The target is a peptidyl-prolyl cis-trans isomerase.

Target sequence: MSQPIAADSSVLFHFAIKLEDGSVADSTALQGKPARLRMGDGSLTSSFEQCLLGLREGESKSFTLAPEEAFGLSNPDNIYHLDRAKFGADVEPKVGTIILFDQPNGSELPGIIRAVAGMSVTVDFNHPLAGHTVTFEVEILGVDDEEAVH

Starting binder sequence: SEVERRYRALRAQLEEAFRQFMAAARRAAGGSPGEAEELERFRRTAQRLIEEIIELFEANPEVSHLNEMIRLRIMFRHASAQFARRLEELRRQ

Folding the sequences together gives this model.
């Protein structure tokens, strides 16, 4: 009999993350490799981990998480309104494109253009899933099977 | 930590590859011939660097990086779509 996921389990699983419009934001199937999570290690929220508790190898589950239970609320301090002139005359900023921006603290994090309104370009440096309600679809492949990677 | 230093070094290389892509795309918009191959080289460089970051995290399972791996895959998919659209536009000229 397989072991159920407990608060200190090592979990091997496939997942897909879907947005409210049904699009797939990320999926282990796209990479061909399952993911591993150590329960309680802080890599994902406790709300996510609560949804995994009690599942066994071979089980699948779909669950929906609000932003603060998933990848966080969109933090307006990570949203910048840049002058279009910063993009140069040859570059037309477009919604959805990646932009690099040097921050005063030396961090060089990519951002996503969210809006262009006249001379103002809105760039978002939050986690790309911040502020989204997401649906996780998971399939448990192994519980406490650390030897399987050998 | 050594994993954190390695990650930051790979991230810096990835950001440089994105920067080089943007410069190459700007040259292509300015009418420079033969730029599709240059754009493809930067795309492959970015893909390799993301795969190296993922391998780094997989080799160090004691370090919690699953959220960051999700972030990187999403950002790479955005960048790849941007590259692919640009390459398709160049081929139609």
């Amino acid at each position: 009999m397989s072991q159920p996921i407990a608060a200190d389990s090592s979990v091997l699983f496939h997942f897909a993350i879907k947005l409210e419009d049904g699009s797939v934001a990320d999926s282990t199937a796209l990479q061909g490799k399952p993911a591993r999570l150590r329960m309680g290690d802080g890599s994902l929220t406790s709300s996510f981990e609560q949804c995994l508790l009690g599942l066994r190898e071979g089980e699948s589950k779909s669950f929906t998480l609000a932003p603060e239970e998933a990848f966080g609320l969109s933090n307006p301090d990570n949203i910048y309104h840049l002058d279009r002139a910063k993009f140069g005359a040859d570059v037309e900023p477009k919604v959805g494109t990646i932009i690099l921006f040097d921050q005063p603290n030396g961090s060089e994090l990519p951002g996503i253009i969210r809006a262009v309104a006249g001379m103002s370009v809105t760039v978002d440096f939050n986690h790309p899933l911040a502020g989204h309600t997401v649906t996780f679809e998971v399939e448990i492949l192994g519980v406490d099977d650390e030897e399987a990677v050998h | 930590s050594e994993v954190e230093r390695r990650y930051r070094a790979l991230r810096a290389q990835l950001e440089e590859a994105f920067r080089q892509f943007m410069a190459a795309a700007r040259r292509a918009a300015g009418g420079s011939p033969g730029e599709a191959e240059e754009l493809e080289r930067f795309r492959r460089t970015a893909q390799r660097l993301i795969e190296e970051i993922i391998e780094l995290f997989e080799a160090n399972p004691e370090v919690s990086h699953l959220n960051e791996m999700i972030r990187l895959r999403i950002m790479f998919r955005h960048a790849s779509a941007q590259f692919a659209r640009r390459l398709e536009e160049l081929r139609r000229q």

All structures and outcomes described here are computed predictions, untested by experiment.

The first candidate puts glycine in place of the binder's Pro61, leucine in place of Arg71, arginine in place of Ile74 and glutamate in place of Gln82. On the target, Pro61 grazes Arg38, Arg71 lies against His127 and Pro128, Ile74 contacts Ala25, Asp26, Pro128 and Leu129, and Gln82 hydrogen-bonds to the Ile98 backbone. The candidate ranks far lower than the start and has no reliable placement. Forcing a charge into the largely nonpolar site at 74 may contribute.

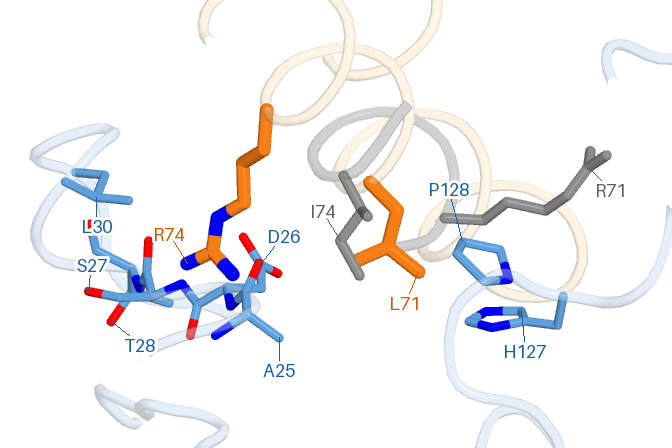
Arginine at 74 and leucine at 71, laid onto the earlier pose near Asp26, His127 and Pro128, with old side chains gray, new ones orange and target residues blue. Here and below, any dashes link polar atoms that lie close in one sampled model; the text follows the consensus of the predictions, so the two can differ.

The next candidate has tyrosine in place of His65, a loop residue brushing the target's Ser43, and isoleucine in place of Arg71, which rests on the target's His127 and Pro128. Predicted binding is reduced, and the pose is uncertain. A short, branched side chain may cover those two rings poorly.

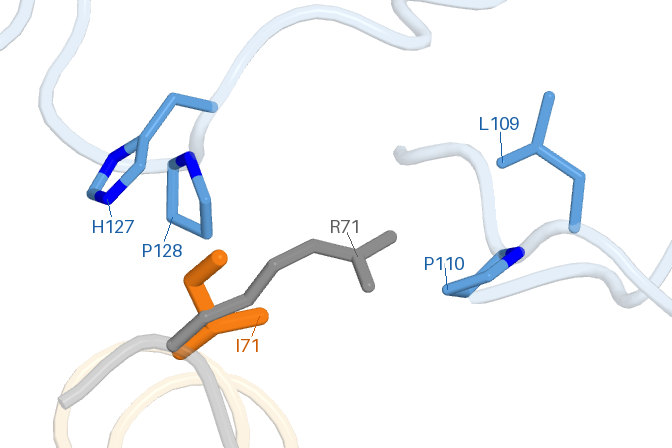
Isoleucine in place of Arg71, beside the target's His127 and Pro128.

Methionine in place of Arg19 is tried with isoleucine at Leu66, histidine at Gln82 and asparagine at Arg85. On the target, Arg19 pairs with Glu108, Leu66 nestles against Phe13, Leu37 and Leu44, Gln82 bonds to the Ile98 backbone, and Arg85 skims Thr97. The set is predicted to be severely damaging. Without a trustworthy pose, no single cause can be identified.

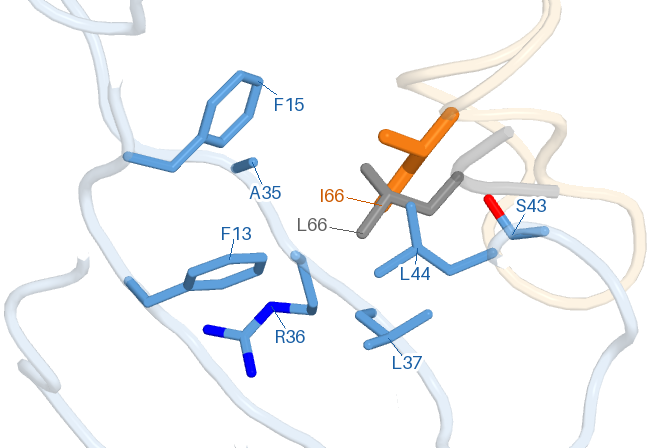
Isoleucine in place of Leu66, near the target's Phe13, Leu37 and Leu44.

Another candidate carries isoleucine in place of Arg19, arginine in place of Ala23, valine in place of Ile74 and arginine in place of His78. Arg19 pairs with the target's Glu108 and Ala23 has no steady partner, while Ile74 and His78 meet the target around Pro128 and Ile98 respectively. It comes out ahead in the prediction and becomes the running best. Arg23 takes over the salt bridge, and Ile19 settles on the target's Leu100. Val74 keeps the Pro128 contact, and Arg78 reaches the target's Ile112, though close to the like charge of Arg114. Adding nonpolar contact while preserving the ion pair plausibly helps.

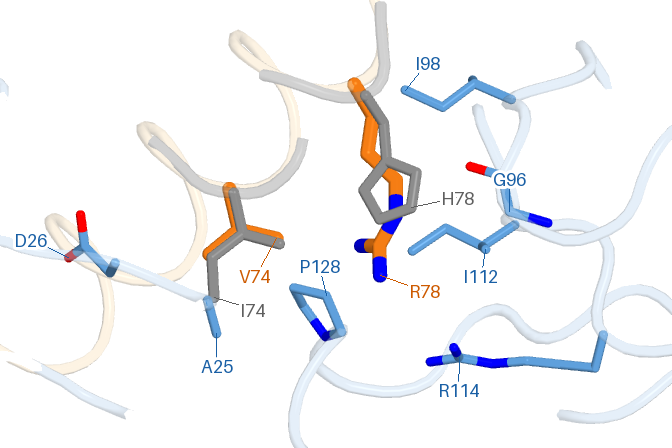
Valine at 74 and arginine at 78, with the target's Ile98, Ile112, Arg114 and Pro128.

On this background come lysine in place of Ala29, leucine in place of Arg73 and phenylalanine in place of Ala79. The alanines make little or no contact, whereas Arg73 lies against the target's Gln31 and forms a salt bridge with Asp26. The result is computed to be strongly unfavorable, with no dependable pose. Leaving that aspartate without its partner is one possible cause.

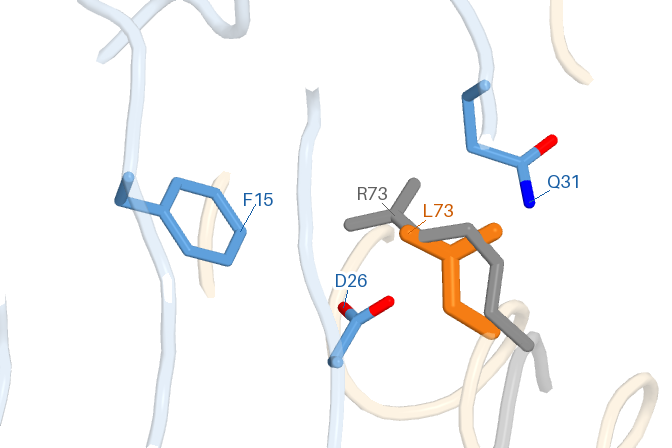
Leucine in place of Arg73, laid onto the earlier pose beside the target's Asp26 and Gln31.

Lysine in place of Arg23 accompanies aspartate at the binder's Arg26, glutamine at Arg73 and leucine at Gln82. On the target, Arg23 pairs with Glu108, Arg26 grazes Leu100 and Glu108, Arg73 pairs with Asp26, and Gln82 bonds to the Ile98 backbone. The candidate falls far behind in the prediction and cannot be placed reliably. It may suffer from losing positive charge opposite acidic residues.

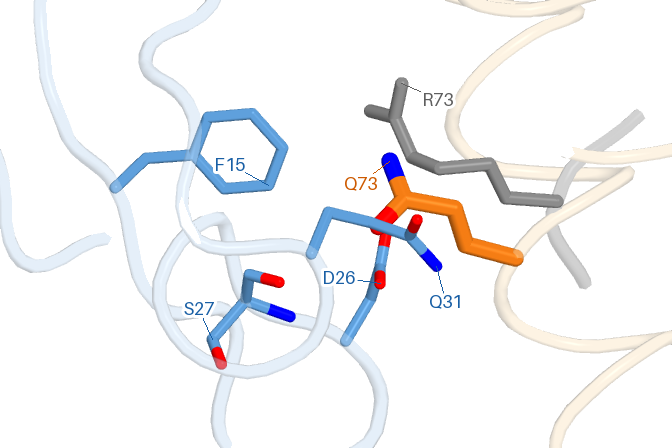
Glutamine in place of Arg73, near the target's Asp26 and Gln31.

The next substitutions are glutamine in place of Pro61, aspartate in place of Ser64, phenylalanine in place of Ile70 and methionine in place of Val74. On the target, Pro61 skims Arg36, Ser64 hydrogen-bonds to Asp41 and Ser43, Ile70 contacts Phe15, Ile17 and Phe71, and Val74 touches Pro128. Predicted binding is sharply reduced. Phe70 and Met74 reach more target residues, but Ser64's two hydrogen bonds disappear, as does the one from the binder's Asn67 to the target's His127. The extra bulk may keep the helix from seating well.

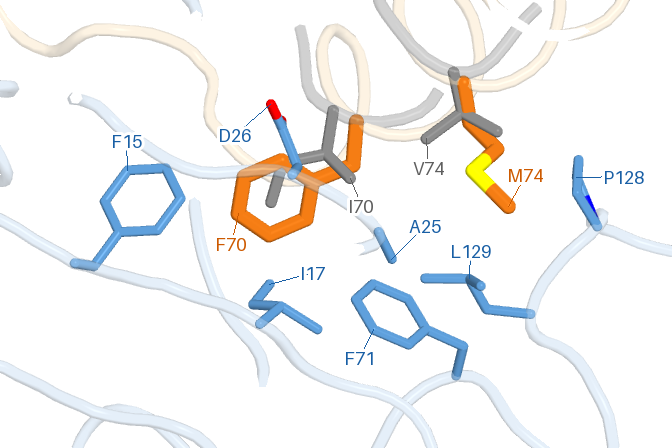
Phenylalanine at 70 and methionine at 74, among the target's Phe15, Ile17, Phe71 and Pro128.

Asparagine in place of Ser64 is paired with leucine in place of Asn67. The serine bonds to the target's Asp41 and Ser43, and Asn67 to its His127. Predicted binding is essentially unchanged, so the running best stands. Asn64 bonds to the target's Arg36 backbone, and Leu67 lies against its Leu44, Thr45, Phe48 and Phe71. Lost hydrogen bonds and lost packing elsewhere may cancel these gains.

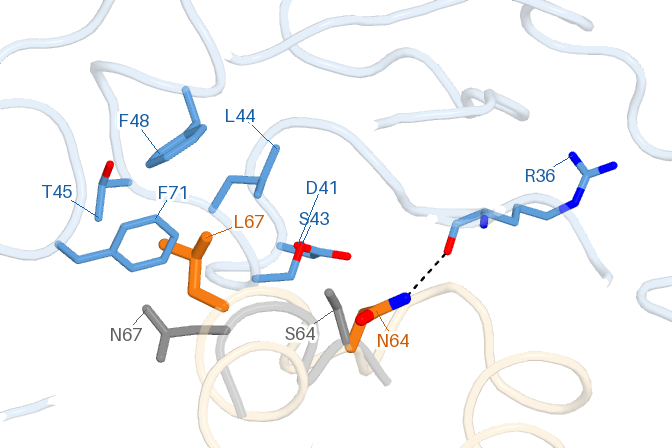
Leucine at 67 and asparagine at 64, with the target's Arg36, Ser43, Phe48 and Phe71.

A related candidate has methionine in place of Asn67 and tyrosine in place of Arg71, both of which meet the target's His127. It ranks higher, and both substitutions are carried forward. Met67 occupies the target's pocket of Leu44, Thr45, Phe48 and Phe71, with a backbone hydrogen bond to Ser43, while Tyr71 rests on His127 and Pro128. A flexible nonpolar chain in the pocket and a flat ring beside it seem a good match, although their contributions cannot be separated.

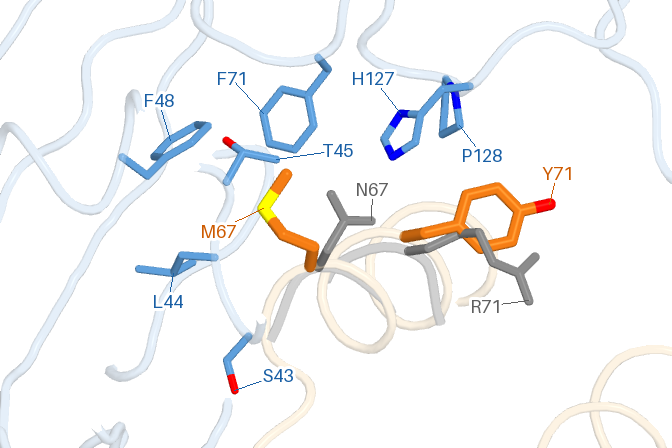
Methionine at 67 and tyrosine at 71, against the target's Phe48, Phe71, His127 and Pro128.

Threonine in place of Pro61, now against the target's Arg36, comes with asparagine in place of Leu66, which contacts the target's Phe13, Ala35, Leu37, Ser43 and Leu44. The pair is computed to be unfavorable. Thr61 keeps its contact, and Asn66 hydrogen-bonds to the target's Ser43 and Arg36 backbone but leaves Phe13, Ala35 and Leu37. Polar bonds are apparently poor compensation for that nonpolar packing.

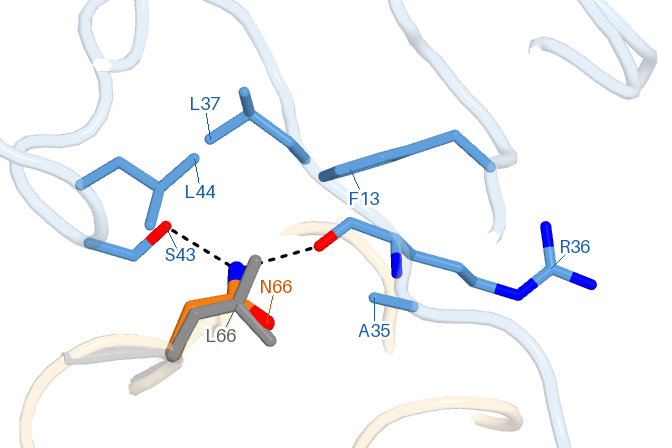
Asparagine in place of Leu66, near the target's Phe13, Arg36, Leu37 and Ser43.

Next, alanine in place of Pro61 joins serine in place of Ile70. The proline touches the target's Arg36, and the isoleucine its Phe15, Ile17, Asp26 and Phe71. The candidate ranks far lower, with its position unresolved. A small hydroxyl side chain probably leaves the hydrophobic site underfilled.

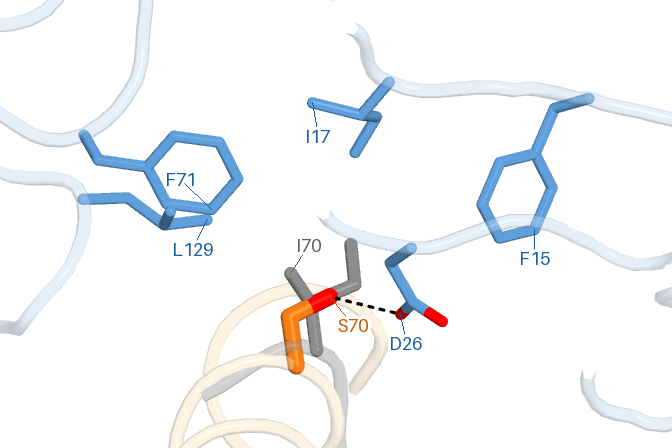
Serine in place of Ile70, facing the target's Phe15, Ile17 and Phe71.

Arginine in place of Pro61 is combined with glutamine in place of Leu66 and glycine in place of Tyr71. The old residues meet the target at Arg36, the Phe13 pocket and the His127–Pro128 loop, respectively. The combination comes out behind in the prediction. Arg61 gains a salt bridge to the target's Asp145 but sits near its positive Arg36. Gln66 loses Phe13 and Leu37, and Gly71 hardly reaches the loop, so lost packing likely outweighs the new ion pair.

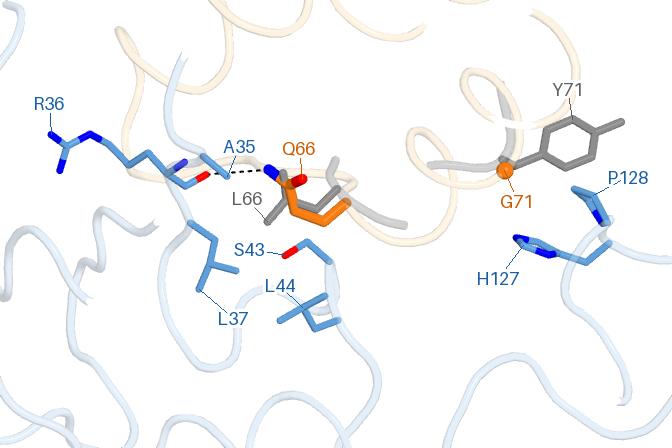
Glutamine at 66 and glycine at 71, with the target's Leu37, Leu44, His127 and Pro128.

Serine in place of Met67 is tried with alanine in place of Arg78. The methionine fills the target's Phe48 pocket, and the arginine lies near its Arg114. The change is predicted to be heavily damaging. Ser67 bonds to the target's Ser43 backbone but vacates the pocket, and Ala78 only skims Ile98. Any relief from charge repulsion seems small beside the lost packing.

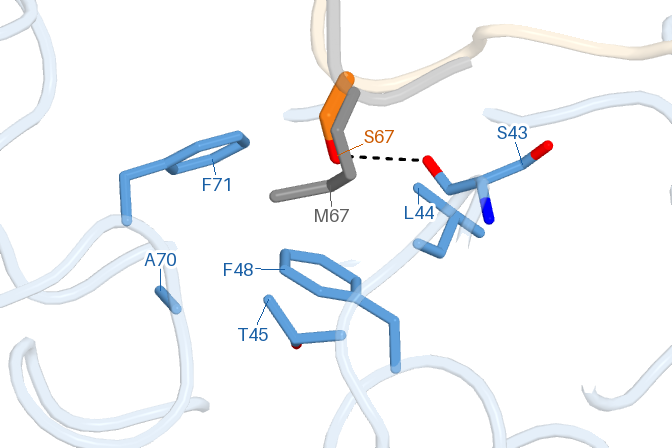
Serine in place of Met67, beside the target's Ser43, Phe48 and Phe71.

The following candidate has methionine in place of the binder's Arg26, alanine in place of Leu66, lysine in place of Arg73 and glutamine in place of Arg78. Arg26 has no steady contact, while the others lie by the target's Phe13, Asp26 and Arg114, respectively. Predicted binding is reduced. Lys73 preserves the salt bridge but loses the target's Gln31, Ala66 falls short of Phe13 and Leu37, and Met26 and Gln78 make only glancing contacts. A thinner interface is the likely cost.

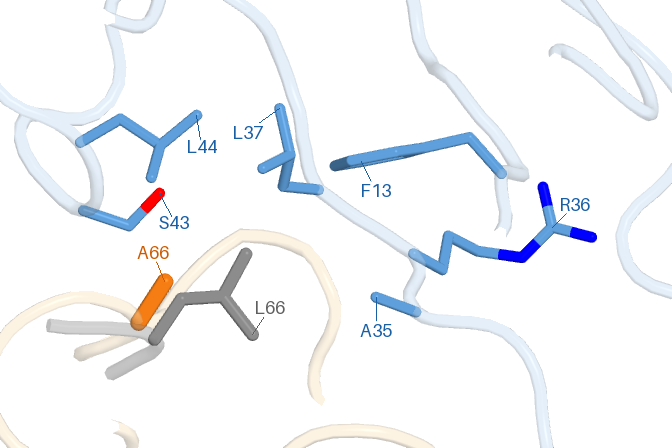
Alanine in place of Leu66, near the target's Phe13, Leu37 and Leu44.

Glutamate in place of Met22 comes with aspartate at Ile50, histidine at Leu66 and tyrosine at Arg73. On the target, Met22 covers Ile98 and Leu100, Leu66 occupies the Phe13 pocket, and Arg73 pairs with Asp26; Ile50 has no steady partner. The set is computed to be highly unfavorable and yields no credible pose. Polar groups on two nonpolar patches and a broken salt bridge could each contribute.

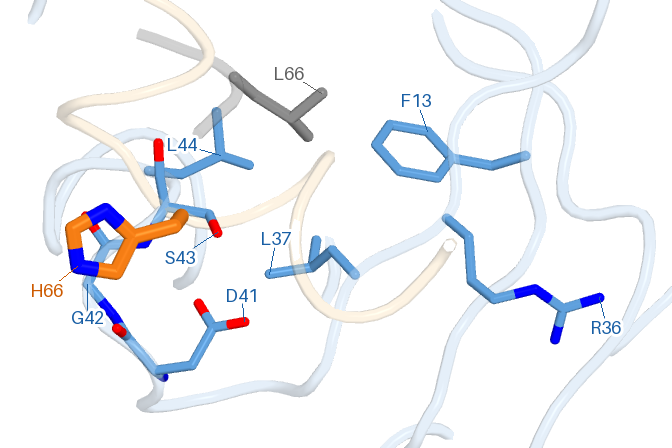
Histidine in place of Leu66, laid onto the earlier pose near the target's Phe13, Leu37 and Leu44.

Another candidate puts glutamate in place of Arg23, arginine in place of Glu55, serine in place of Met67 and methionine in place of Tyr71. On the target, these positions respectively pair with Glu108, graze Lys33, fill the Phe48 pocket and cover His127 and Pro128. It ranks much lower. The pose shifts, bringing Glu23 near the target's acidic Asp90 and pulling Met22 off Ile98 and Leu100. Met71 keeps its loop contacts, and Ser67 bonds to the target's His127. The charge reversal at 23 and the emptied pocket are both plausible causes.

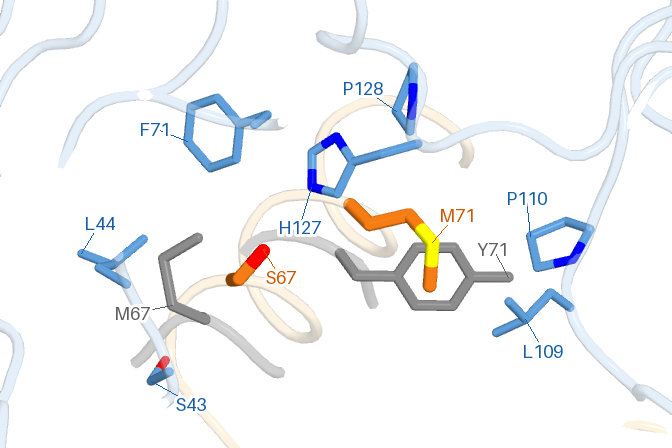
Serine at 67 and methionine at 71, with the target's Phe71, Leu109, His127 and Pro128.

Leucine in place of Phe18 is joined by tyrosine in place of Ala29 and isoleucine in place of Leu66. Phe18 touches the target's Pro110, Ala29 has no steady partner, and Leu66 sits in the Phe13 pocket. The set is predicted to be advantageous and becomes the running best. Ile66 keeps the target's Phe13 and Leu44, trades Ala35 and Leu37 for Phe15, and adds a hydrogen bond from its backbone to Ser43. Leu18 loses contact, but Met22 takes over Pro110, and Tyr29 brushes the target's Asp90. Isoleucine at 66 also appeared in a candidate that ranked far lower, so any benefit from it seems to depend on the other residues.

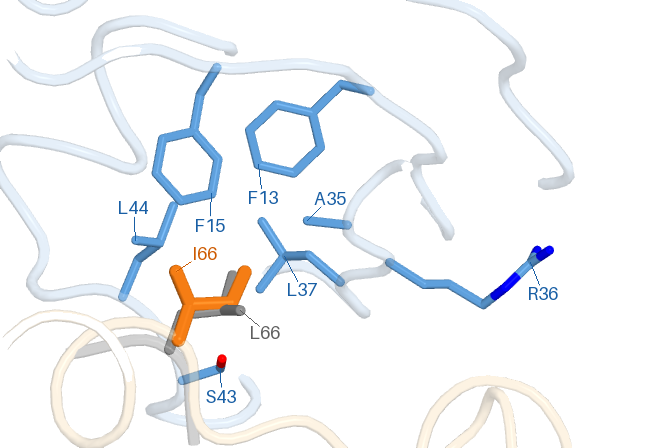
Isoleucine in place of Leu66, among the target's Phe13, Phe15, Ser43 and Leu44.

Glutamine in place of Met67 is tested with tyrosine in place of Arg73 and threonine in place of Arg77. Met67 fills the Phe48 pocket, and both arginines form salt bridges with the target's Asp26. The candidate comes out behind in the prediction. Gln67 bonds to the target's Thr45 backbone but leaves Phe48 and Phe71, Tyr73 packs without supplying a charge, and Thr77 loses contact. Both the pocket and the ion pairs probably matter.

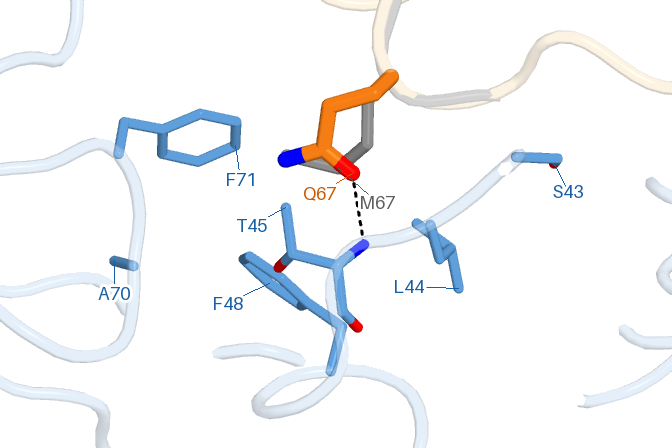
Glutamine in place of Met67, near the target's Thr45, Phe48 and Phe71.

The best design overall carries Leu18, Ile19, Arg23, Tyr29, Ile66, Met67, Tyr71, Val74 and Arg78. It ranks far higher than the start, and its interface is predicted with confidence.

Final binder sequence: SEVERRYRALRAQLEEALIQFMRAARRAYGGSPGEAEELERFRRTAQRLIEEIIELFEANPEVSHIMEMIYLRVMFRRASAQFARRLEELRRQ

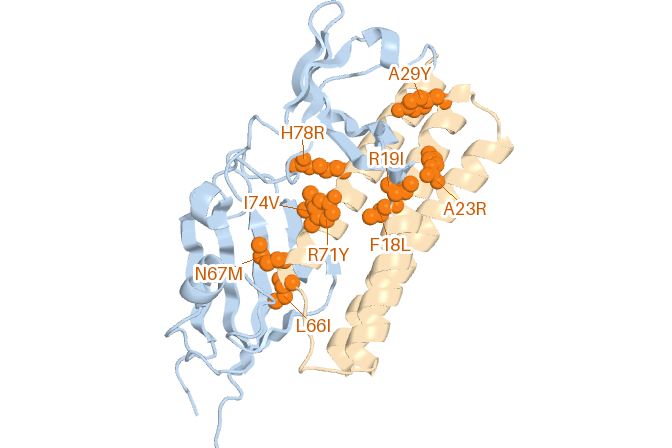
The final complex, with the target pale blue, the binder pale orange and the side chains that differ from the start as orange spheres.

For this target, the predictions favor a nonpolar face on the binder's third helix: isoleucine or leucine at 66 against the target's Phe13 and Leu44, methionine at 67 against Phe48 and Phe71, and isoleucine at 70 against Phe15. Tyrosine at 71 and a compact aliphatic residue at 74 cover the target's loop around Pro128, while Ile19, Met22 and Met75 cover its Ile98, Leu100 and Pro110. Around this core, the favored design sets arginines at 73 and 77 against the target's Asp26, at 23 against Glu108 and at 26 against Asp90, with Glu58 opposite Lys33. Ser64 and the backbone from 65 to 67 bond to the target's Ser43, and Gln82 to its Ile98 backbone. Although no substitution was tested alone, the predictions argue against small or polar residues at 66, 67 and 70, added bulk at 70 and 74, and removing or reversing the positive charges that face the target's acidic residues.